The surface this binder covers is mostly helical: a patch of aromatic and aliphatic side chains, bordered by lysines and a few glutamates. It belongs to a Mammaliicoccus transcriptional regulator with a SarA/SarZ/Rot-like helix-turn-helix domain.

The target sequence: MTTQSYSEAITTCSEFFDYQNKIDNIFLVIEQNYGLKKHEFFFLMKLNEVGEVHLKDAIEKGYIKQNKSARAIKRLFEKKYILKNRLKSDERAVILRFNDDYKEEFNKIMQEVLFMLKDQ

The starting design, a 71-residue minibinder: SEEDAALLILFEEALYASLFFDEEEAHTPEGRAGLRSYIAYLRKTIRETPSPEVRRMARLMLRKAERKLAQ

Here is the predicted structure of the unmutated complex.
Amino acid sequence: MTTQSYSEAITTCSEFFDYQNKIDNIFLVIEQNYGLKKHEFFFLMKLNEVGEVHLKDAIEKGYIKQNKSARAIKRLFEKKYILKNRLKSDERAVILRFNDDYKEEFNKIMQEVLFMLKDQ
Amino acid sequence: SEEDAALLILFEEALYASLFFDEEEAHTPEGRAGLRSYIAYLRKTIRETPSPEVRRMARLMLRKAERKLAQ
Repeated sequence: MTTQSYSEAITTCSEFFDYQNKIDNIFLVIEQNYGLKKHEFFFLMKLNEVGEVHLKDAIEKGYIKQNKSARAIKRLFEKKYILKNRLKSDERAVILRFNDDYKEEFNKIMQEVLFMLKDQ
Repeated sequence: SEEDAALLILFEEALYASLFFDEEEAHTPEGRAGLRSYIAYLRKTIRETPSPEVRRMARLMLRKAERKLAQ
């Protein structure tokens, strides 16, 4: 590794830490202002993209971890971001849906995220 | 806009990666499979994005993900 190559490696590591700090700061703001944890927000983003999903498919696809799903779903339902239904024929079949009544509010949060991503 | 959408996709990918790094499950078979899938997605992003900033960020994220997978 030459001196110039070594300097480039240090610069690359510094840039990586800067992006990690930026992401961390964005989630400090989101949690402070909206009470959403990282995994809850990630699930909301995925659910907003697909509209609705069976809980078992969401876990299988990695949208949410099984060990965190019950609490996250409860919190998101209480905050009105999602709706949940159980099928009459199979109560184990939980269907989760983005609550379209709050889509405009979520879009505002995403605009705030976008603003922070562009900010130096 | 197209750049805005690309930045939000990259944010989503960074968020996914953050969840893996904050969780000790990254060394499980399921966590490692998810990490390989994330790496493939980052490589695709690097190939296809028209944005130099998105490409640079995706490359940095790719290096971290590959190091984690090698552990």

The binder met this surface mainly through its first and third helices. Every structure and every effect on binding here came from computation, with no experiment behind it. Each mutant was made from the best design so far, which we will call the reference, and compared with it.

## Position 56

After the edit of arginine 56 to lysine, the binder was predicted to hold the target about as tightly as the reference did. In the third helix, arginine had formed a salt bridge with target Glu15. Lysine kept it, suggesting that either positive side chain could serve. Arginine stayed.

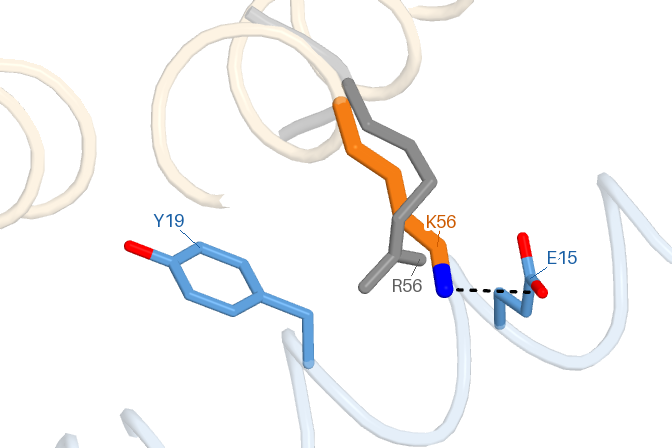
Arginine 56 to lysine, with the old side chain in gray, the new one in orange, and target Glu15 and Tyr19 in blue. The close-ups each come from a single predicted structure, whose polar contacts are dashed; the text goes by what most predictions agree on, which may be fewer bonds.

## Position 53

For predicted binding, glutamate 53 to arginine was beneficial. This third-helix glutamate had no steady partner, and arginine landed near target Lys22, a like charge that hardly explains a gain. The benefit may have been indirect: binder Phe11 gained a backbone hydrogen bond to target Tyr19, and binder Met57 reached target Glu15. This mutant became the reference.

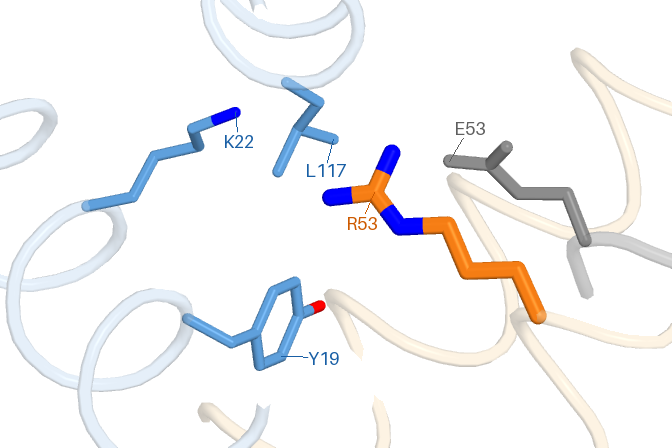
Glutamate 53 to arginine, with target Tyr19, Lys22 and Leu117.

## Positions 11 and 16

On this prediction, phenylalanine 11 to methionine with tyrosine 16 to phenylalanine would make binding far weaker. In the first helix, Phe11 had nestled among target Ile23, Ile26, Phe27, Met45, Val113 and Leu117, while binder Tyr16 lay against target Phe42. The mutant could not be placed reliably on the target, and neither edit could be blamed alone. Both were dropped.

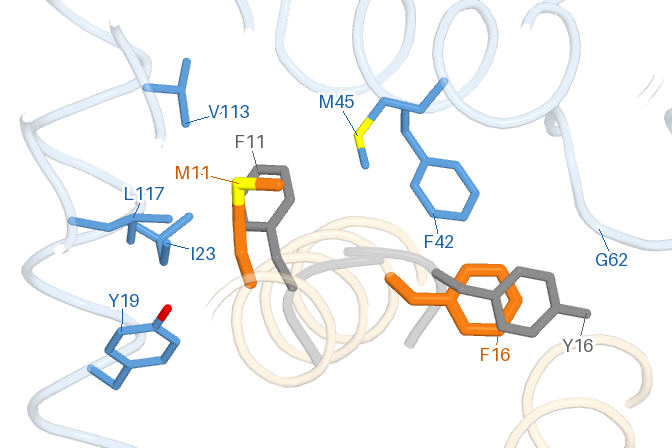
Phenylalanine 11 to methionine and tyrosine 16 to phenylalanine, with target residues including Ile23, Phe42 and Met45.

## Position 16

Tyrosine 16 to histidine was binding-neutral in the model. Histidine rested against target Phe42 as tyrosine had, so a smaller aromatic ring seemed sufficient there. A few contacts shifted elsewhere, and the reference kept its tyrosine.

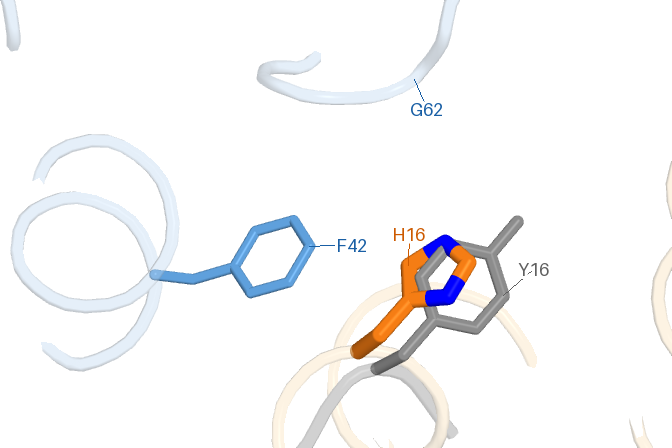
Tyrosine 16 to histidine, beside target Phe42 and Gly62.

## Position 4

Introduced into this binder, aspartate 4 to leucine was a major setback for predicted binding. Near the start of the first helix, aspartate had touched target Leu114 and formed a salt bridge with target Lys118. Leucine cannot pair with a charge, a plausible cause, although the mutant gave no dependable structure to inspect. Aspartate remained.

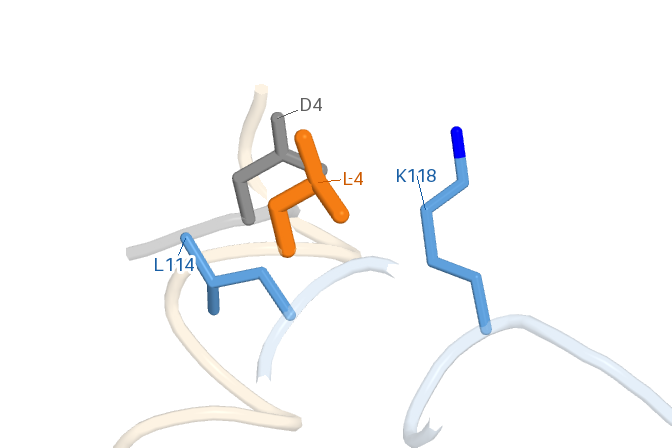
Aspartate 4 to leucine, with target Leu114 and Lys118.

## Position 7

The next edit was leucine 7 to tyrosine, and the computed outcome was a decline in binding. This first-helix leucine had leaned on target Leu114 and Lys118. Tyrosine lost both contacts, though its backbone hydrogen-bonded to target Tyr19. The larger side chain probably fitted poorly in leucine's place, and it was not kept.

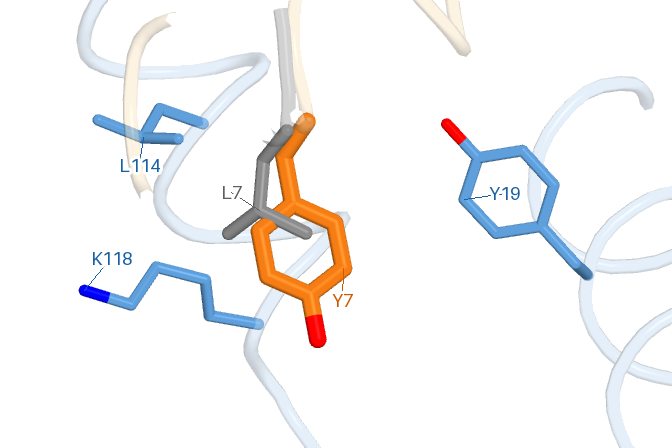
Leucine 7 to tyrosine, with target Tyr19, Leu114 and Lys118.

## Position 57

After the edit of methionine 57 to histidine, the binder was expected to hold the target more loosely than the reference did. From the third helix, methionine had packed against target Glu15, Phe16 and Tyr19, whereas histidine only grazed the two rings. A flexible, nonpolar chain apparently followed this surface better, and methionine stayed.

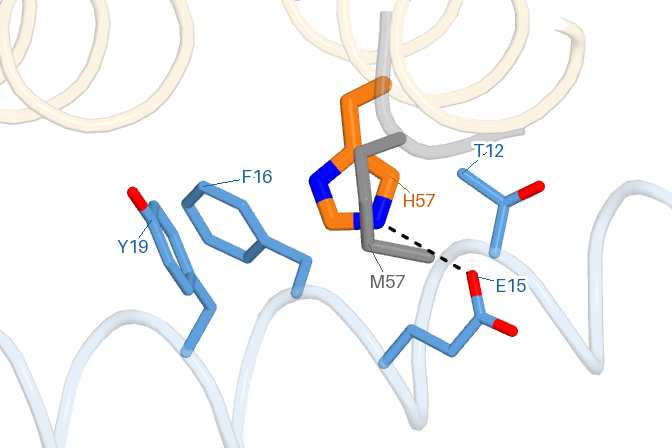
Methionine 57 to histidine, with target Thr12, Glu15, Phe16 and Tyr19.

## Position 20

As far as modelled binding went, phenylalanine 20 to asparagine was highly beneficial. At the end of the first helix, phenylalanine had pressed against target Phe42 and Lys65; asparagine merely brushed that lysine. Meanwhile binder Leu8, Phe11 and Leu15 picked up target Met110, Ile30 and Phe41, respectively, while some contacts with target Tyr19 and Ile23 disappeared. Removing a bulky ring may have let the helix settle more comfortably. This mutant, carrying Arg53 and Asn20, became the reference.

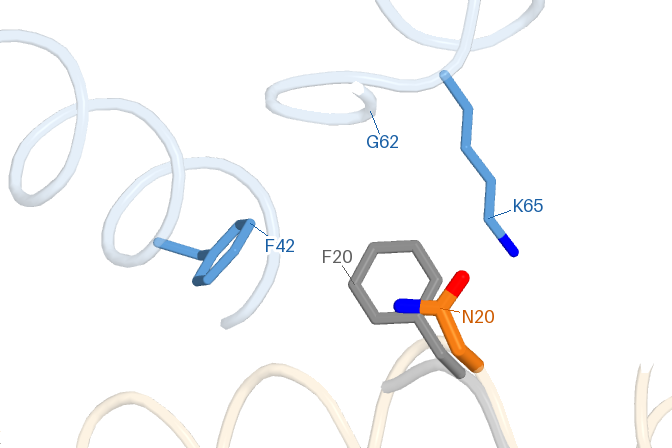
Phenylalanine 20 to asparagine, with target Phe42, Gly62 and Lys65.

## Position 16 again

By the calculation, tyrosine 16 to isoleucine would make binding weaker. Isoleucine still touched target Phe42, but binder Leu8, Phe11 and Met57 each lost a contact. Perhaps a branched side chain sat against that ring differently from a flat aromatic one, disturbing the fit nearby. Tyrosine stayed.

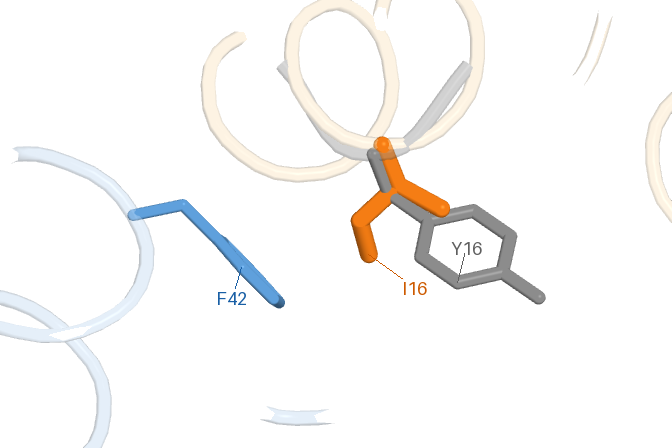
Tyrosine 16 to isoleucine, beside target Phe42.

## Positions 57 and 64

Methionine 57 to tyrosine with lysine 64 to glutamine was a large predicted loss for binding. Methionine had lain against target Tyr19 and Leu117; tyrosine kept the former contact and hydrogen-bonded to target Lys22 and the Leu117 backbone. Farther along the third helix, glutamine retained lysine's contact with target Phe16 but lost target Gln20. New hydrogen bonds did not ensure a better design, and the two edits' effects could not be separated. Neither was kept.

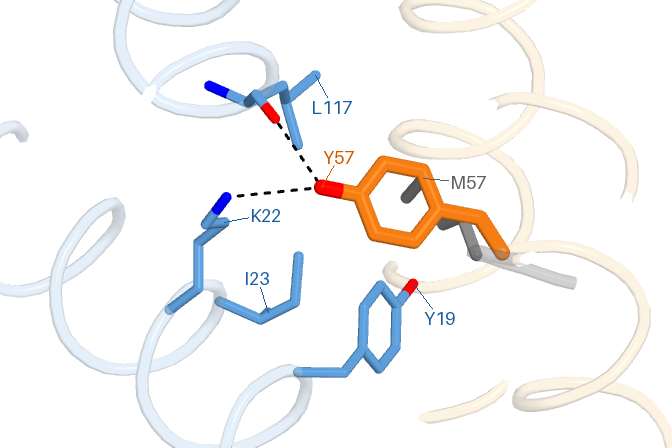
Methionine 57 to tyrosine, with target Tyr19, Lys22, Ile23 and Leu117.

## Position 18

In this binder, serine 18 to aspartate was a neutral change for computed binding. The first-helix serine's hydrogen bond to target Lys38 became a salt bridge. The cost of drawing a charge away from water may have offset that attraction, as may the packing lost at target Ile30 and Phe41. The reference was unchanged.

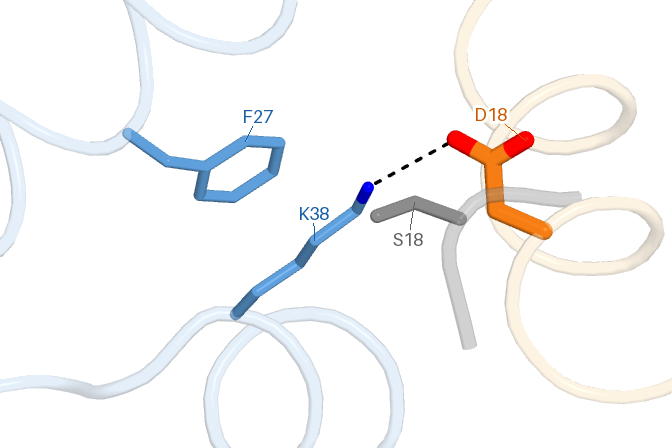
Serine 18 to aspartate, with target Phe27 and Lys38.

## Position 11

Then came phenylalanine 11 to glutamine, and the predicted result was a steep decline in binding. The ring had been surrounded by target Ile26, Phe27, Ile30, Phe41, Met45, Val113 and Leu117. No trustworthy bound arrangement emerged for the mutant, but a polar amide would presumably suit that oily pocket poorly. Phenylalanine remained.

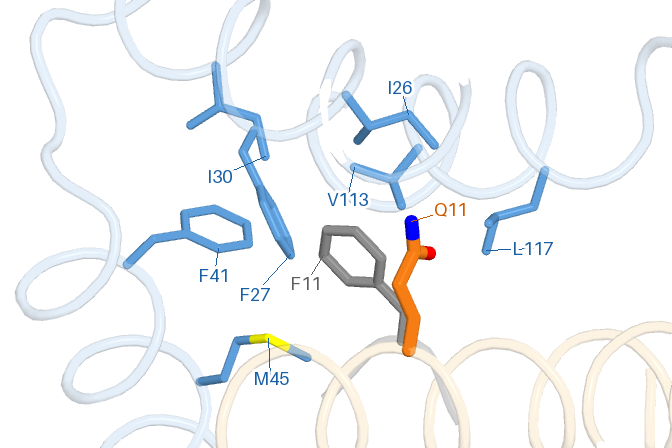
Phenylalanine 11 to glutamine, laid onto the reference's pose, with target residues including Ile26, Phe27, Met45 and Leu117.

## Position 11 again

After the edit of phenylalanine 11 to leucine, the modelled binder held the target far more loosely than the reference did. Leucine touched target Ile23, Met45 and Leu117 but missed the rest of the pocket, and the binder shifted position. Being hydrophobic was apparently not enough without the ring's size and shape. The edit was dropped.

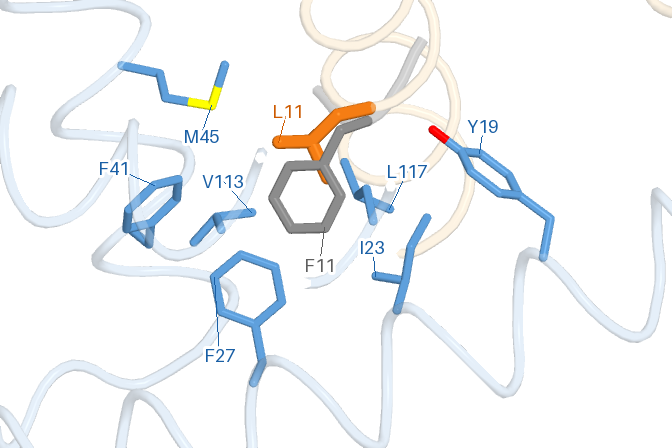
Phenylalanine 11 to leucine, with target residues including Ile23, Phe27, Met45 and Leu117.

## Positions 3 and 15

For predicted binding, glutamate 3 to tryptophan with leucine 15 to isoleucine was severely detrimental. In the first helix, Glu3 had only skimmed target Lys118, whereas binder Leu15 sat among target Phe27, Lys38, Phe41 and Phe42. The mutant's placement was uncertain. Altered branching in such a snug site could have mattered, but so could the bulky tryptophan. Both edits were discarded.

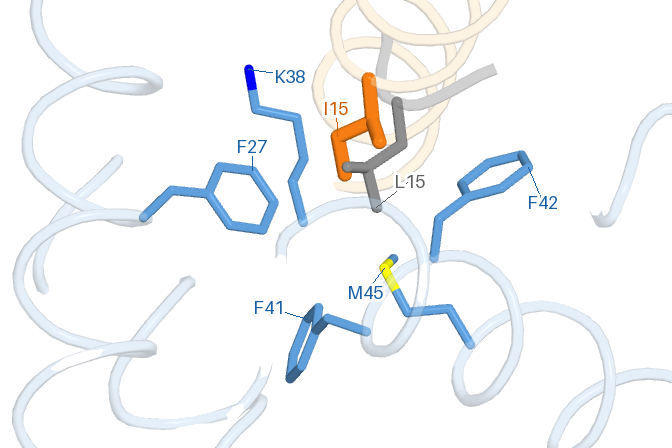
Leucine 15 to isoleucine, with target Phe27, Lys38, Phe41, Phe42 and Met45.

## Positions 19 and 53

On this prediction, leucine 19 to tryptophan with arginine 53 to glutamine would make binding much weaker. The first-helix leucine had packed against target Lys38, His39 and Phe42, and the arginine by now hydrogen-bonded to the backbone of target Lys118. Without a reliable model of the complex, crowding by tryptophan and loss of the arginine both remained possible causes. The reference stood.

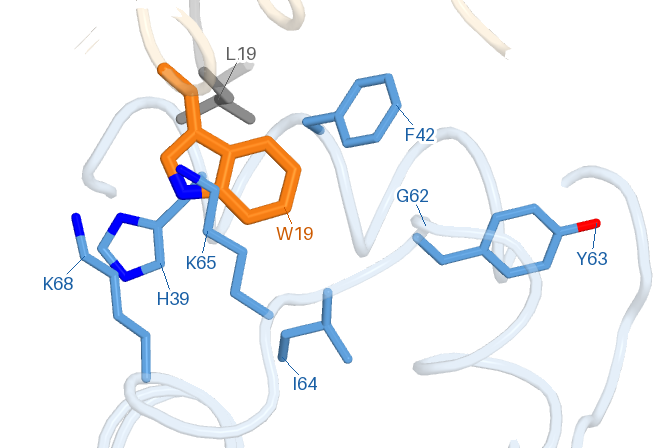
Leucine 19 to tryptophan, with target residues including His39, Phe42 and Lys65.

## Position 12

Glutamate 12 to glutamine was computed to be binding-neutral. This first-helix glutamate had formed a salt bridge with target Lys46 while lying near the like charge of target Glu49. Glutamine hydrogen-bonded to that lysine and kept the packing against target Phe42 and Met45. Lost attraction and relieved repulsion may have cancelled. Glutamate stayed.

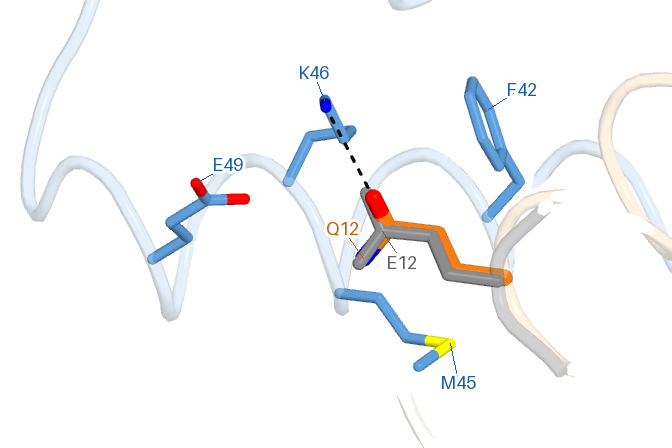
Glutamate 12 to glutamine, with target Phe42, Met45, Lys46 and Glu49.

## Positions 19 and 64

Introduced together, leucine 19 to glutamine and lysine 64 to glutamine were neutral for predicted binding. Binder Gln19 gave up target Lys38 and His39, kept Phe42, and hydrogen-bonded to the target backbone at Gly62 and Tyr63. Binder Gln64 again kept target Phe16 and lost Gln20. The new loop contacts may have compensated for lost packing. Neither edit was carried forward.

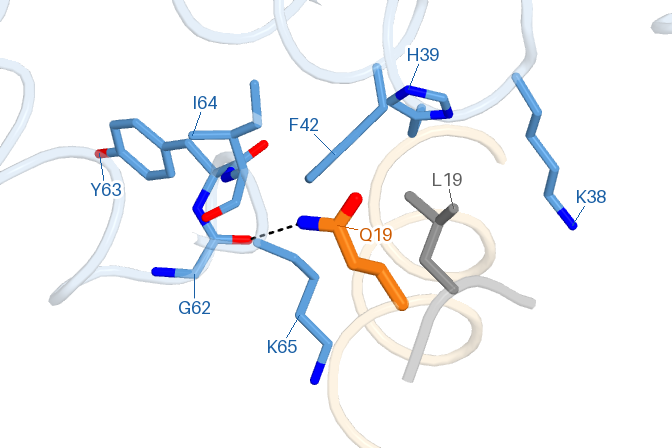
Leucine 19 to glutamine, with target residues including Phe42, Gly62, Tyr63 and Lys65.

## Back to position 16

The next edit was tyrosine 16 to glutamate, and the predicted outcome for binding was a decline. Glutamate still reached target Phe42, but other binder residues lost their contacts with target Ile30, Phe41 and Gln20. As with isoleucine, merely touching Phe42 did not seem to substitute for laying an aromatic ring against it. Tyrosine was retained.

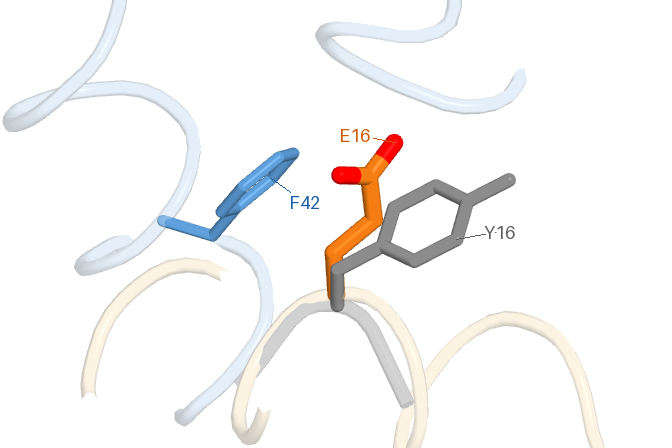
Tyrosine 16 to glutamate, beside target Phe42.

## Positions 18 and 61

After the edits of serine 18 to aspartate and methionine 61 to glutamate, the binder was predicted to hold the target more tightly than the reference did. Aspartate again replaced a hydrogen bond to target Lys38 with a salt bridge. In the third helix, methionine had scarcely reached target Ile23, whereas glutamate lay against target Tyr19 and hydrogen-bonded to it. Since aspartate alone had been neutral in the same reference, the gain probably came from glutamate, by itself or in concert with aspartate. Both were kept.

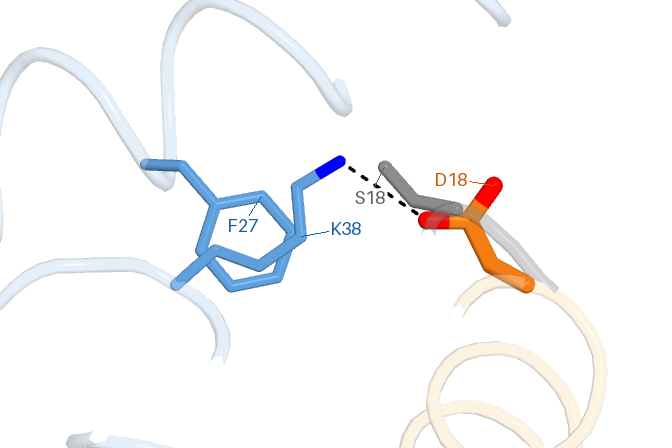
Serine 18 to aspartate, with target Phe27 and Lys38.

## What this target wants

That last mutant was the best overall. It carried Asp18, Asn20, Arg53 and Glu61, its interface was modelled with confidence, and its predicted binding was far better than the starting design's.

Its sequence: SEEDAALLILFEEALYADLNFDEEEAHTPEGRAGLRSYIAYLRKTIRETPSPRVRRMARLELRKAERKLAQ

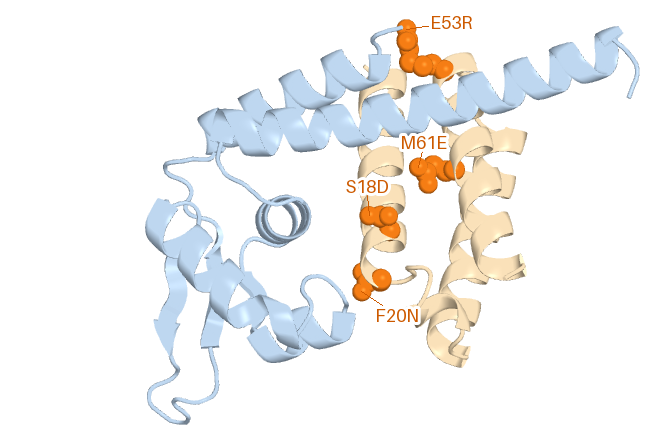
The whole final complex, with the target in pale blue, the binder in pale orange, and the side chains that differ from the start as orange spheres.

The predictions favored a first helix anchored by phenylalanine at position 11, in the pocket lined by target Ile26, Phe27, Met45, Val113 and Leu117. Around it, they favored aspartate at 4 facing target Lys118, leucine at 7 against target Leu114, an aromatic ring at 16 against target Phe42, and a small, polar asparagine at 20. Binder Leu8, Leu15 and Leu19 added packing, though none was tested alone.

On the third helix, they favored arginine over glutamate at 53, flexible methionine at 57 and, at least alongside Asp18, glutamate at 61 facing target Tyr19. There was latitude where a polar link survived: glutamate or glutamine at 12, serine or aspartate at 18, and arginine or lysine at 56.

By these predictions, the things to avoid were a smaller or polar side chain at 11, leucine in place of the acid at 4, a non-aromatic side chain at 16, and rings at 7, 20 and 57.